The target is a NUDIX domain-containing protein from Actinomadura.

Target sequence: MSSDRTKWTIHGERAVDENRHIRLSVASVELPTGVRFDQYVLRLPRCVMTAVLDEAGENILLIYRHRFIIDRWDWEVPGGYVDPGEDPAAAAVREAEEETGWRPRSVEFLYSFQPMIGSADARQDLYLAYGADLVGEPHADAPPVPPNVISLADRRKKRDEHAG

Starting minibinder sequence: MIEDLSKEERIKILKNMLENLKEAKKSPWGSKGNKPVYPVPVDSIEEILFMAEMNPAGIPDEEELEELIEELES

The two are predicted to dock like this:
Amino acid sequence: MSSDRTKWTIHGERAVDENRHIRLSVASVELPTGVRFDQYVLRLPRCVMTAVLDEAGENILLIYRHRFIIDRWDWEVPGGYVDPGEDPAAAAVREAEEETGWRPRSVEFLYSFQPMIGSADARQDLYLAYGADLVGEPHADAPPVPPNVISLADRRKKRDEHAG
Amino acid sequence: MIEDLSKEERIKILKNMLENLKEAKKSPWGSKGNKPVYPVPVDSIEEILFMAEMNPAGIPDEEELEELIEELES
């Protein structure tokens, strides 16, 4: 008998502001005890991320970028929002290509999570890819590609020689 | 998976990630957008899953990752 679990009630939700991606609202909430309060809520589009690996699964493609909201440099997998009507797996390929210039050959859904469930509906889906092709031009402010760019296989070989 | 990891296993993964990030940063070889893009060694699926759980907040740079490791060890 599971009848003792109770859930909170949302009596209403009014928009405060929104743009094409983000909806900020205030929800009127009632606890099972009858206590009521208002809470700000964010609702965002589904976001996809892709762990882009080389064929051997030995290296992952990461972006090193500054996040202005927290003034921090982070290592991130490529990702972004799913467009309206877009298949999430297609978005995973598209966002990886757009952000890195590398297009995954295929993607496989791995898992989904919610990073801020107390404040936001901000679903994040992680995809996995083995193998990608460099198809985009480097960004204008990216460092020059070195003359002897090391392939992922060559990078592993050099790492193994150095470590051992 | 992640929920099965002990504190000691988490620290080991974080230290391995830190070492690999430091090494990858020395030899950037491509980028798209306004950020450098790096191939970073990864030694297990557990590392990938750990990165994904950190990713909504970002995987902090090397200095902050060192601070997190120190906190976990204390």

All structures and effects on binding described here are computed predictions, not measurements.

## Candidate 1: I59E

Should I59E be made, predicted recognition of the target deteriorates. The mutation puts a charge at a hydrophobic loop position of the binder. Neither sequence is placed reliably on the target, so contacts cannot explain the difference. The starting design remains the parent sequence.

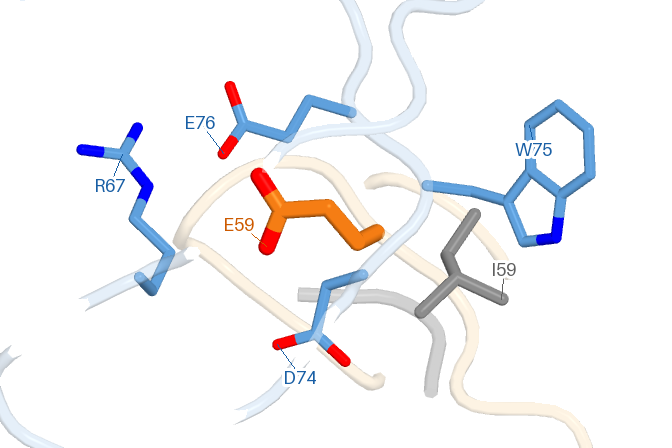
I59E near target R67, D74, W75 and E76, with the old side chain in gray, the new one in orange and target residues in blue. Dashes in these pictures mark polar contacts in a single prediction; only those that persist from model to model count as bonds in the text.

## Candidate 2: P39L

Upon P39L, the complex is predicted to form more readily. The binder now adopts a defined pose, with L39 in its strand resting against target N59 and L61. Leucine probably suits a strand better than proline does, and it offers more nonpolar surface to the target's leucine. P39L is carried forward.

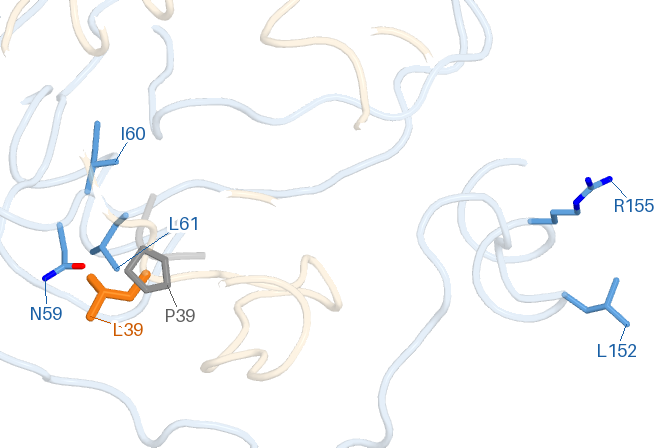
P39L with target N59, I60, L61, L152 and R155.

## Candidate 3: L21E+V42I+G58N

L21E+V42I+G58N is predicted to bind far more weakly than the parent sequence. In the parent, first-helix L21 contacts target W75, loop residue V42 lies against target E58, N59 and I60, and G58 grazes the target around W75. The variant has no reliable pose. A charge beside tryptophan or extra bulk in the loops could be responsible, but the effects cannot be separated. None of the mutations is kept.

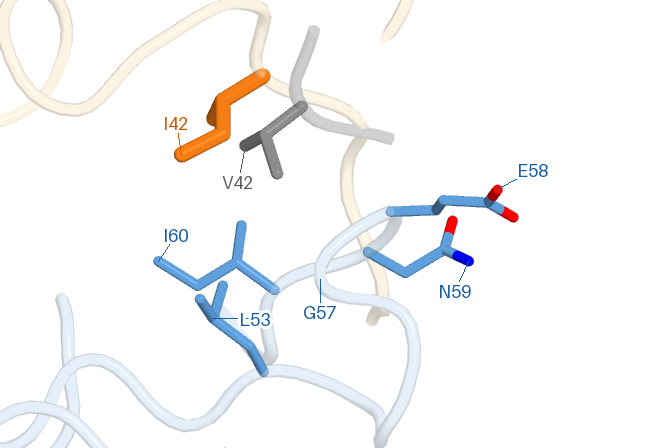
V42I with target L53, G57, E58, N59 and I60, the variant overlaid on the earlier pose.

## Candidate 4: N55S

For N55S, the computed comparison with the parent sequence is far better. N55, in the binder's second helix, lies against target M49, whereas S55 contacts target V77 and hydrogen-bonds to its backbone. Binder E53 also gains contact with target F113, while binder K32 leaves target E98. The smaller polar side chain may let this helix seat more closely. N55S is carried forward.

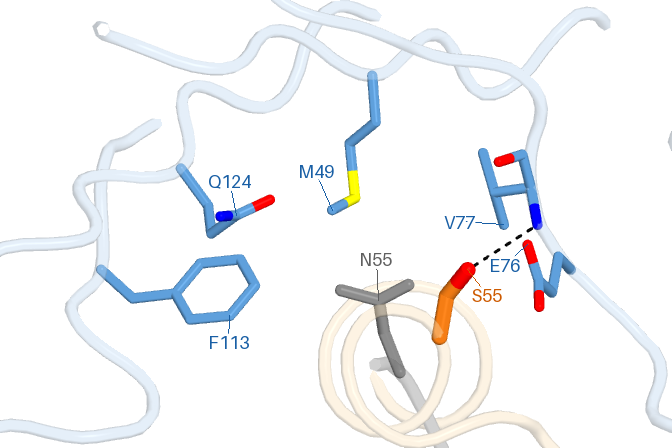
N55S with target M49, E76, V77, F113 and Q124.

## Candidate 5: L39F

The L39F variant is expected to bind about equally well. In the current parent, L39 touches target N59 and L152; phenylalanine keeps N59 and exchanges L152 for L61 and W102. This strand position appears to accept either large hydrophobic residue, and leucine stays.

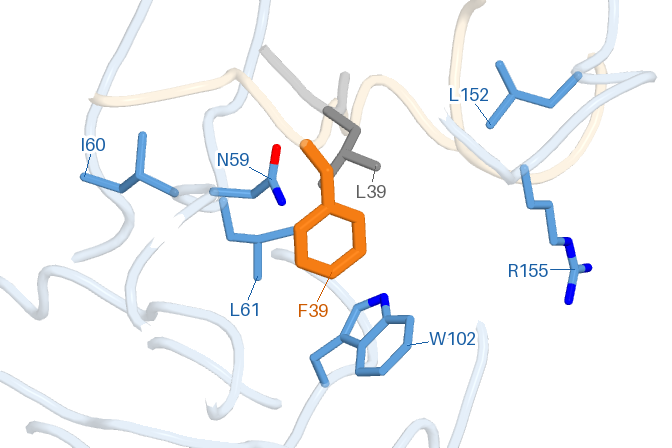
L39F with target N59, L61, W102 and L152.

## Candidate 6: L49Y

The prediction for L49Y is a loss in affinity. Both residues at this second-helix position contact target Y111, but with tyrosine, binder P56 loses target P115. The larger ring may displace the helix, so leucine is retained.

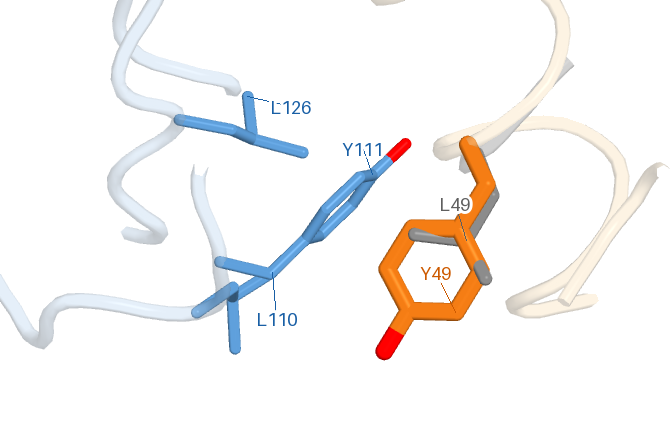
L49Y with target L110, Y111 and L126.

## Candidate 7: L39I+S55D+D61E

Should L39I+S55D+D61E be made, modelled recognition deteriorates sharply. I39 keeps target N59 but loses L152, and D55 gives up the hold on target V77. Binder loop residue 61, previously marginal, gains hydrogen bonds to target Y64 and the W73 backbone. Meanwhile, binder L49 and M51 lose their contacts with target Y111 and L62, and binder E53 its hydrogen bond to Y111. Aspartate cannot donate a side-chain hydrogen bond as serine can, making S55D a plausible but unisolated cause. The parent stands.

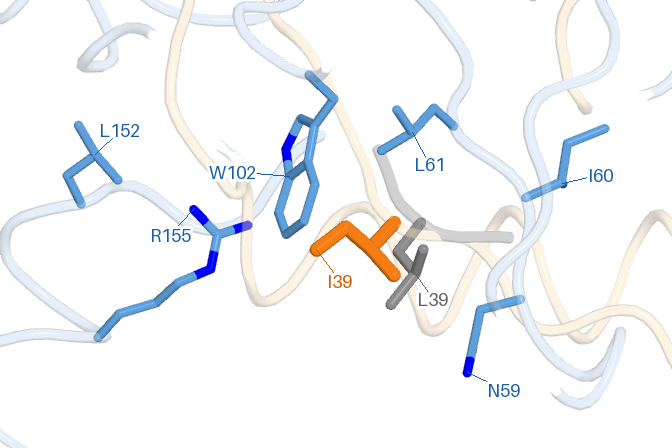
L39I with target N59, L61, W102 and L152.

## Candidate 8: V37Y

Upon V37Y, the modelled complex forms about as readily. Tyrosine preserves this strand position's contacts with target L61 and T100 and reaches W102, adding a hydrogen bond. Binder K32 also bonds to the backbone of target E98. The site evidently has room for a ring, but the added contacts bring no clear benefit, and valine stays.

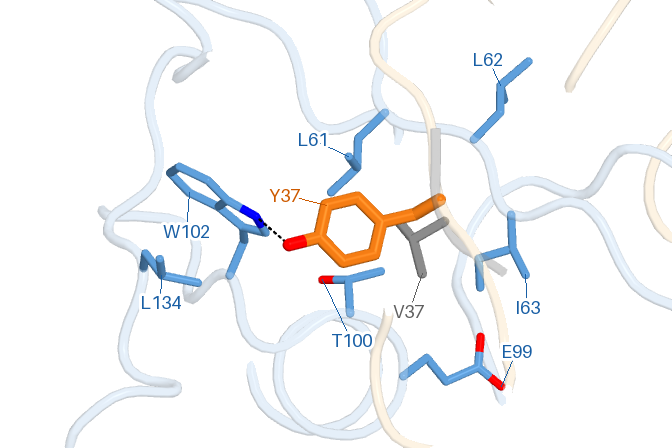
V37Y with target L61, T100 and W102.

## Candidate 9: S31Y

S31Y and the parent sequence are equivalent in predicted binding. Binder loop residue S31 only brushes target A142 and P143, while tyrosine settles against P143. Aromatic rings often pair well with proline, but this contact seems peripheral. The mutation is not adopted.

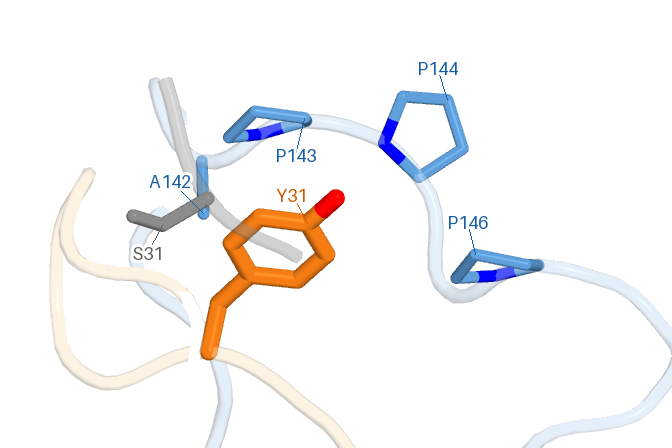
S31Y with target A142, P143, P144 and P146, the old binder overlaid on the new pose.

## Candidate 10: L21A

For L21A, the computed result is far worse than for the parent sequence. Alanine lacks leucine's contact with target W75, and binder M51 loses target L62; a new hydrogen bond from binder D61 to target Y64 does not compensate. L21 probably covers the tryptophan and may also support the binder's fold, consistent with the loss in the candidate containing L21E. Leucine is retained.

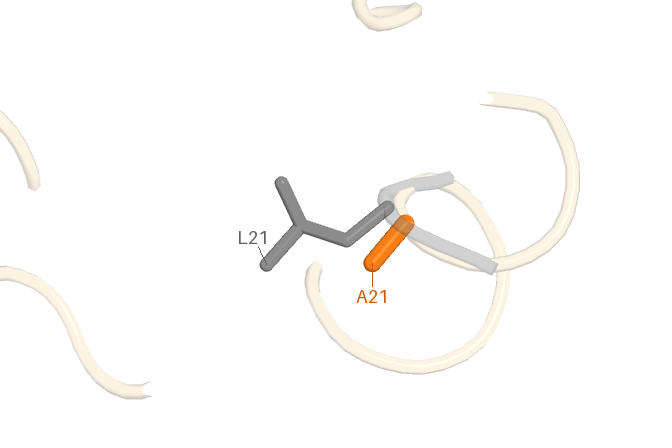
L21A, the old binder overlaid on the new pose, with no target residue near enough to be drawn.

## Candidate 11: Y38L

The Y38L variant is expected to bind less well. Leucine keeps the strand's backbone hydrogen bond to target L62 and the contact with W75, but loses Y64, and the pose shifts. Binder K25 also loses target Y64, and binder D61 replaces E62 in hydrogen-bonding to target W75. A broad ring seems better able to span both target aromatics, and tyrosine stays.

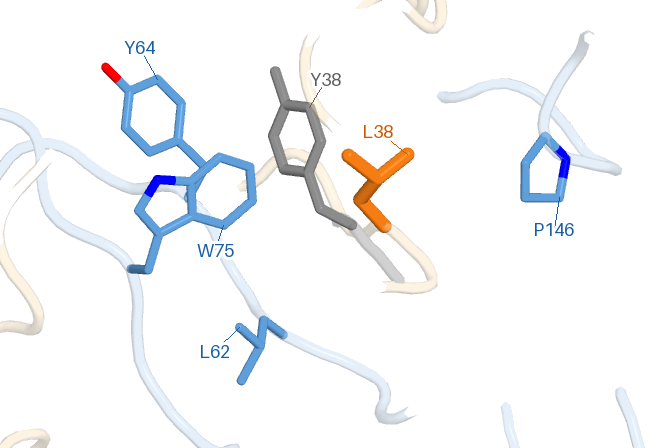
Y38L with target L62, Y64, W75 and P146.

## Candidate 12: V42A

The prediction for V42A is a large loss in affinity. Alanine keeps the backbone hydrogen bond to target E58 but gives up valine's packing against E58, N59 and I60. Binder L49, M51 and E53 also lose interactions with target Y111 and L62, although binder D61 gains target W73. Valine may act as a wedge that positions the second helix, and it is retained.

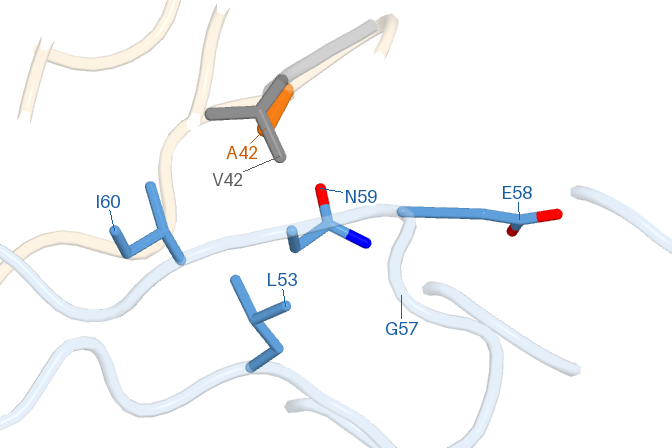
V42A with target L53, G57, E58, N59 and I60.

## Candidate 13: P41E

Should P41E be made, predicted recognition continues essentially unaltered. Either residue at this strand position makes only glancing contact with target E58 and N59, which probably explains why a charge is tolerated. The parent is unchanged.

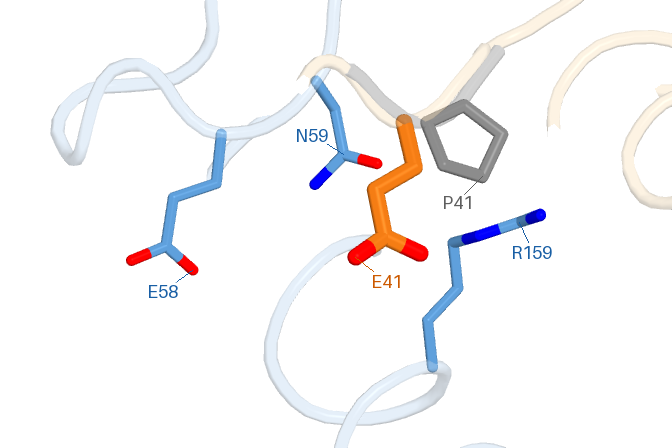
P41E with target E58, N59 and R159.

## Candidate 14: E62V

Upon E62V, the complex is predicted to form about as readily. Valine, in the binder's third helix, cannot keep glutamate's hydrogen bond to target W75. Binder K25 also loses target Y64, and binder E64 its salt bridge with target R72. However, binder D61 gains hydrogen bonds to Y64 and W75, which may offset these losses. The mutation is not adopted.

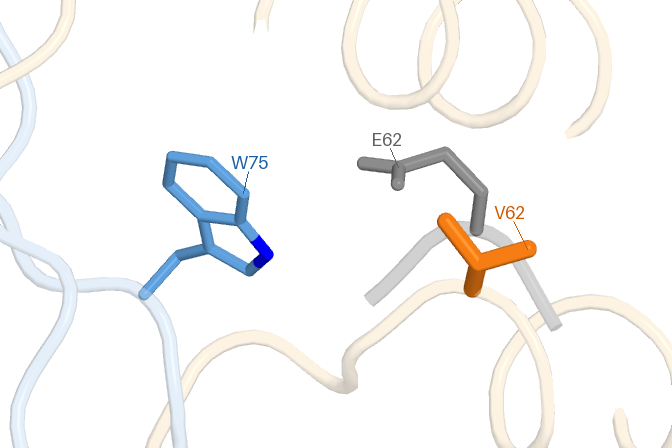
E62V with target W75.

## Candidate 15: K32T+Y38F+E53N

K32T+Y38F+E53N is weaker than the parent sequence in predicted binding. Binder position 32 has no persistent contact with either residue, and F38 preserves tyrosine's interactions. N53 still hydrogen-bonds to target Y111 but no longer lies against Y111 and F113. Binder L49 loses target Y111, and binder M51 loses target I60 and L62. This points toward E53N without isolating it, and the parent stands.

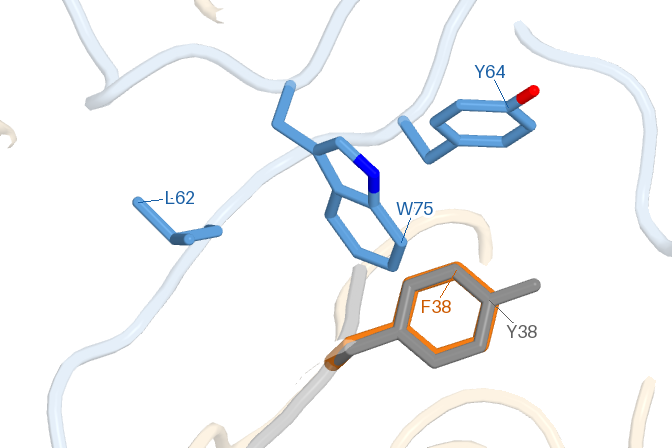
Y38F with target L62, Y64 and W75, the old binder overlaid on the new pose.

## Candidate 16: E53D

For E53D, the computed comparison with the parent sequence is worse. Like asparagine, aspartate keeps the hydrogen bond to target Y111 but loses the packing against Y111 and F113. The pose shifts: binder S27 gains target P146, while binder L49, M51 and P56 lose target Y111, L62 and P115, respectively. Since the charge is unchanged, glutamate's extra length probably matters, and it is retained.

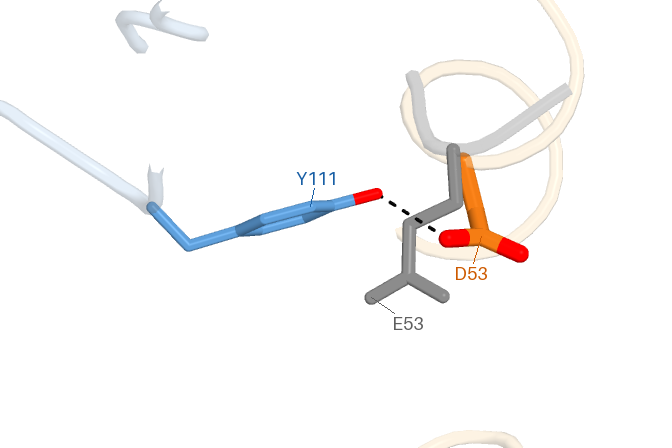
E53D with target Y111, the old binder overlaid on the new pose.

## Candidate 17: K32G

The K32G variant is expected to bind about equally well. Neither residue holds a lasting target contact from this binder loop, so the side chain appears dispensable in this parent. Lysine stays.

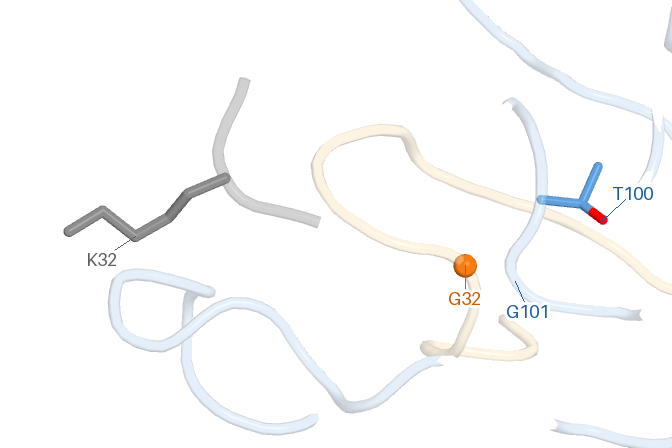
K32G with target T100 and G101, the old binder overlaid on the new pose.

## Candidate 18: P36E+M51L+E62P

The prediction for P36E+M51L+E62P is a gain in affinity. E36 keeps the strand's backbone hydrogen bond to target Y64, L51 keeps target I60 but loses L62, and P62 gives up the hydrogen bond to target W75. Binder K25 releases target Y64 and W75, while binder A24, S27 and P28 engage target W75, W102 and L134, respectively. Better seating of that loop may explain the gain, but no single mutation can be credited. All are carried forward.

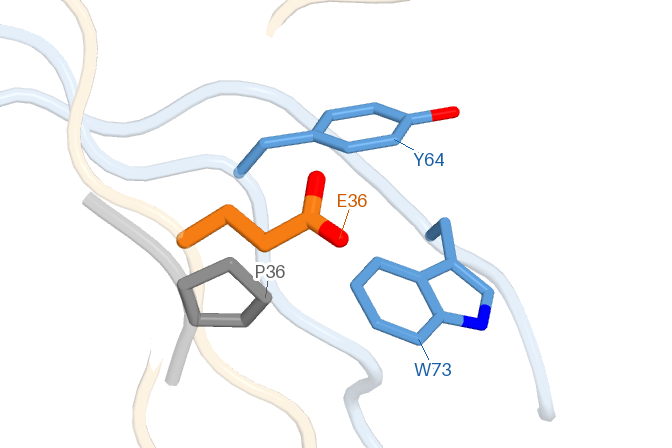
P36E with target Y64 and W73.

## Final design

The best design is P36E+P39L+M51L+N55S+E62P. It has a confidently modelled interface and is predicted to bind far better than the start.

Final sequence: MIEDLSKEERIKILKNMLENLKEAKKSPWGSKGNKEVYLVPVDSIEEILFLAEMSPAGIPDPEELEELIEELES

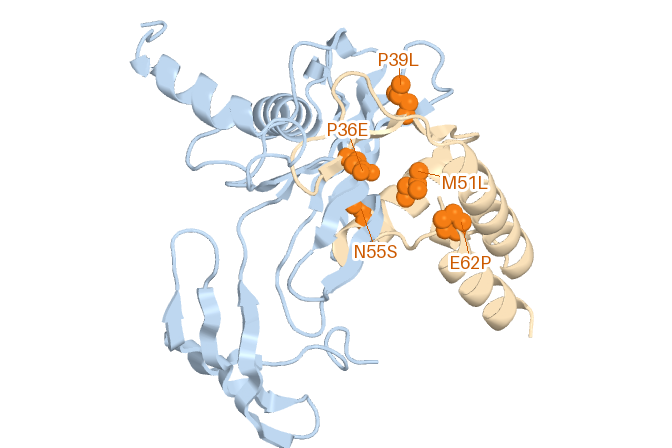
The final complex, with the target in pale blue, the binder in pale orange and side chains that differ from the start as orange spheres.

The predictions favor a binder that pairs its backbone with the target's, through binder N34, E36, Y38, V40 and V42 opposite target H66, Y64, L62, I60 and E58. Along this stretch they favor a large hydrophobic residue at binder position 39, leucine or phenylalanine rather than proline, and an aromatic ring at 38 spanning target Y64 and W75. Valine is preferred to alanine at 42.

Target W75 is covered by binder L21, A24, Y38 and I59, with leucine strongly preferred to alanine at 21. In the binder's second helix, the predictions favor leucine at 49 against target Y111, glutamate at 53 to reach Y111 and F113, and serine at 55 to bond with the V77 backbone. Salt bridges from binder K35 and K32 to target E99 and E137 also appear in the final model, although K32 was dispensable earlier.

The changes to avoid are shortening binder residues 21, 42 or 53, replacing the ring at 38 with leucine, and enlarging 49 to tyrosine. Acidic residues at 21, 55 and 59 are also suspect, on less direct evidence. The substitutions tested singly at 31, 32, 37, 41 and 62 make little predicted difference, even where they add contacts.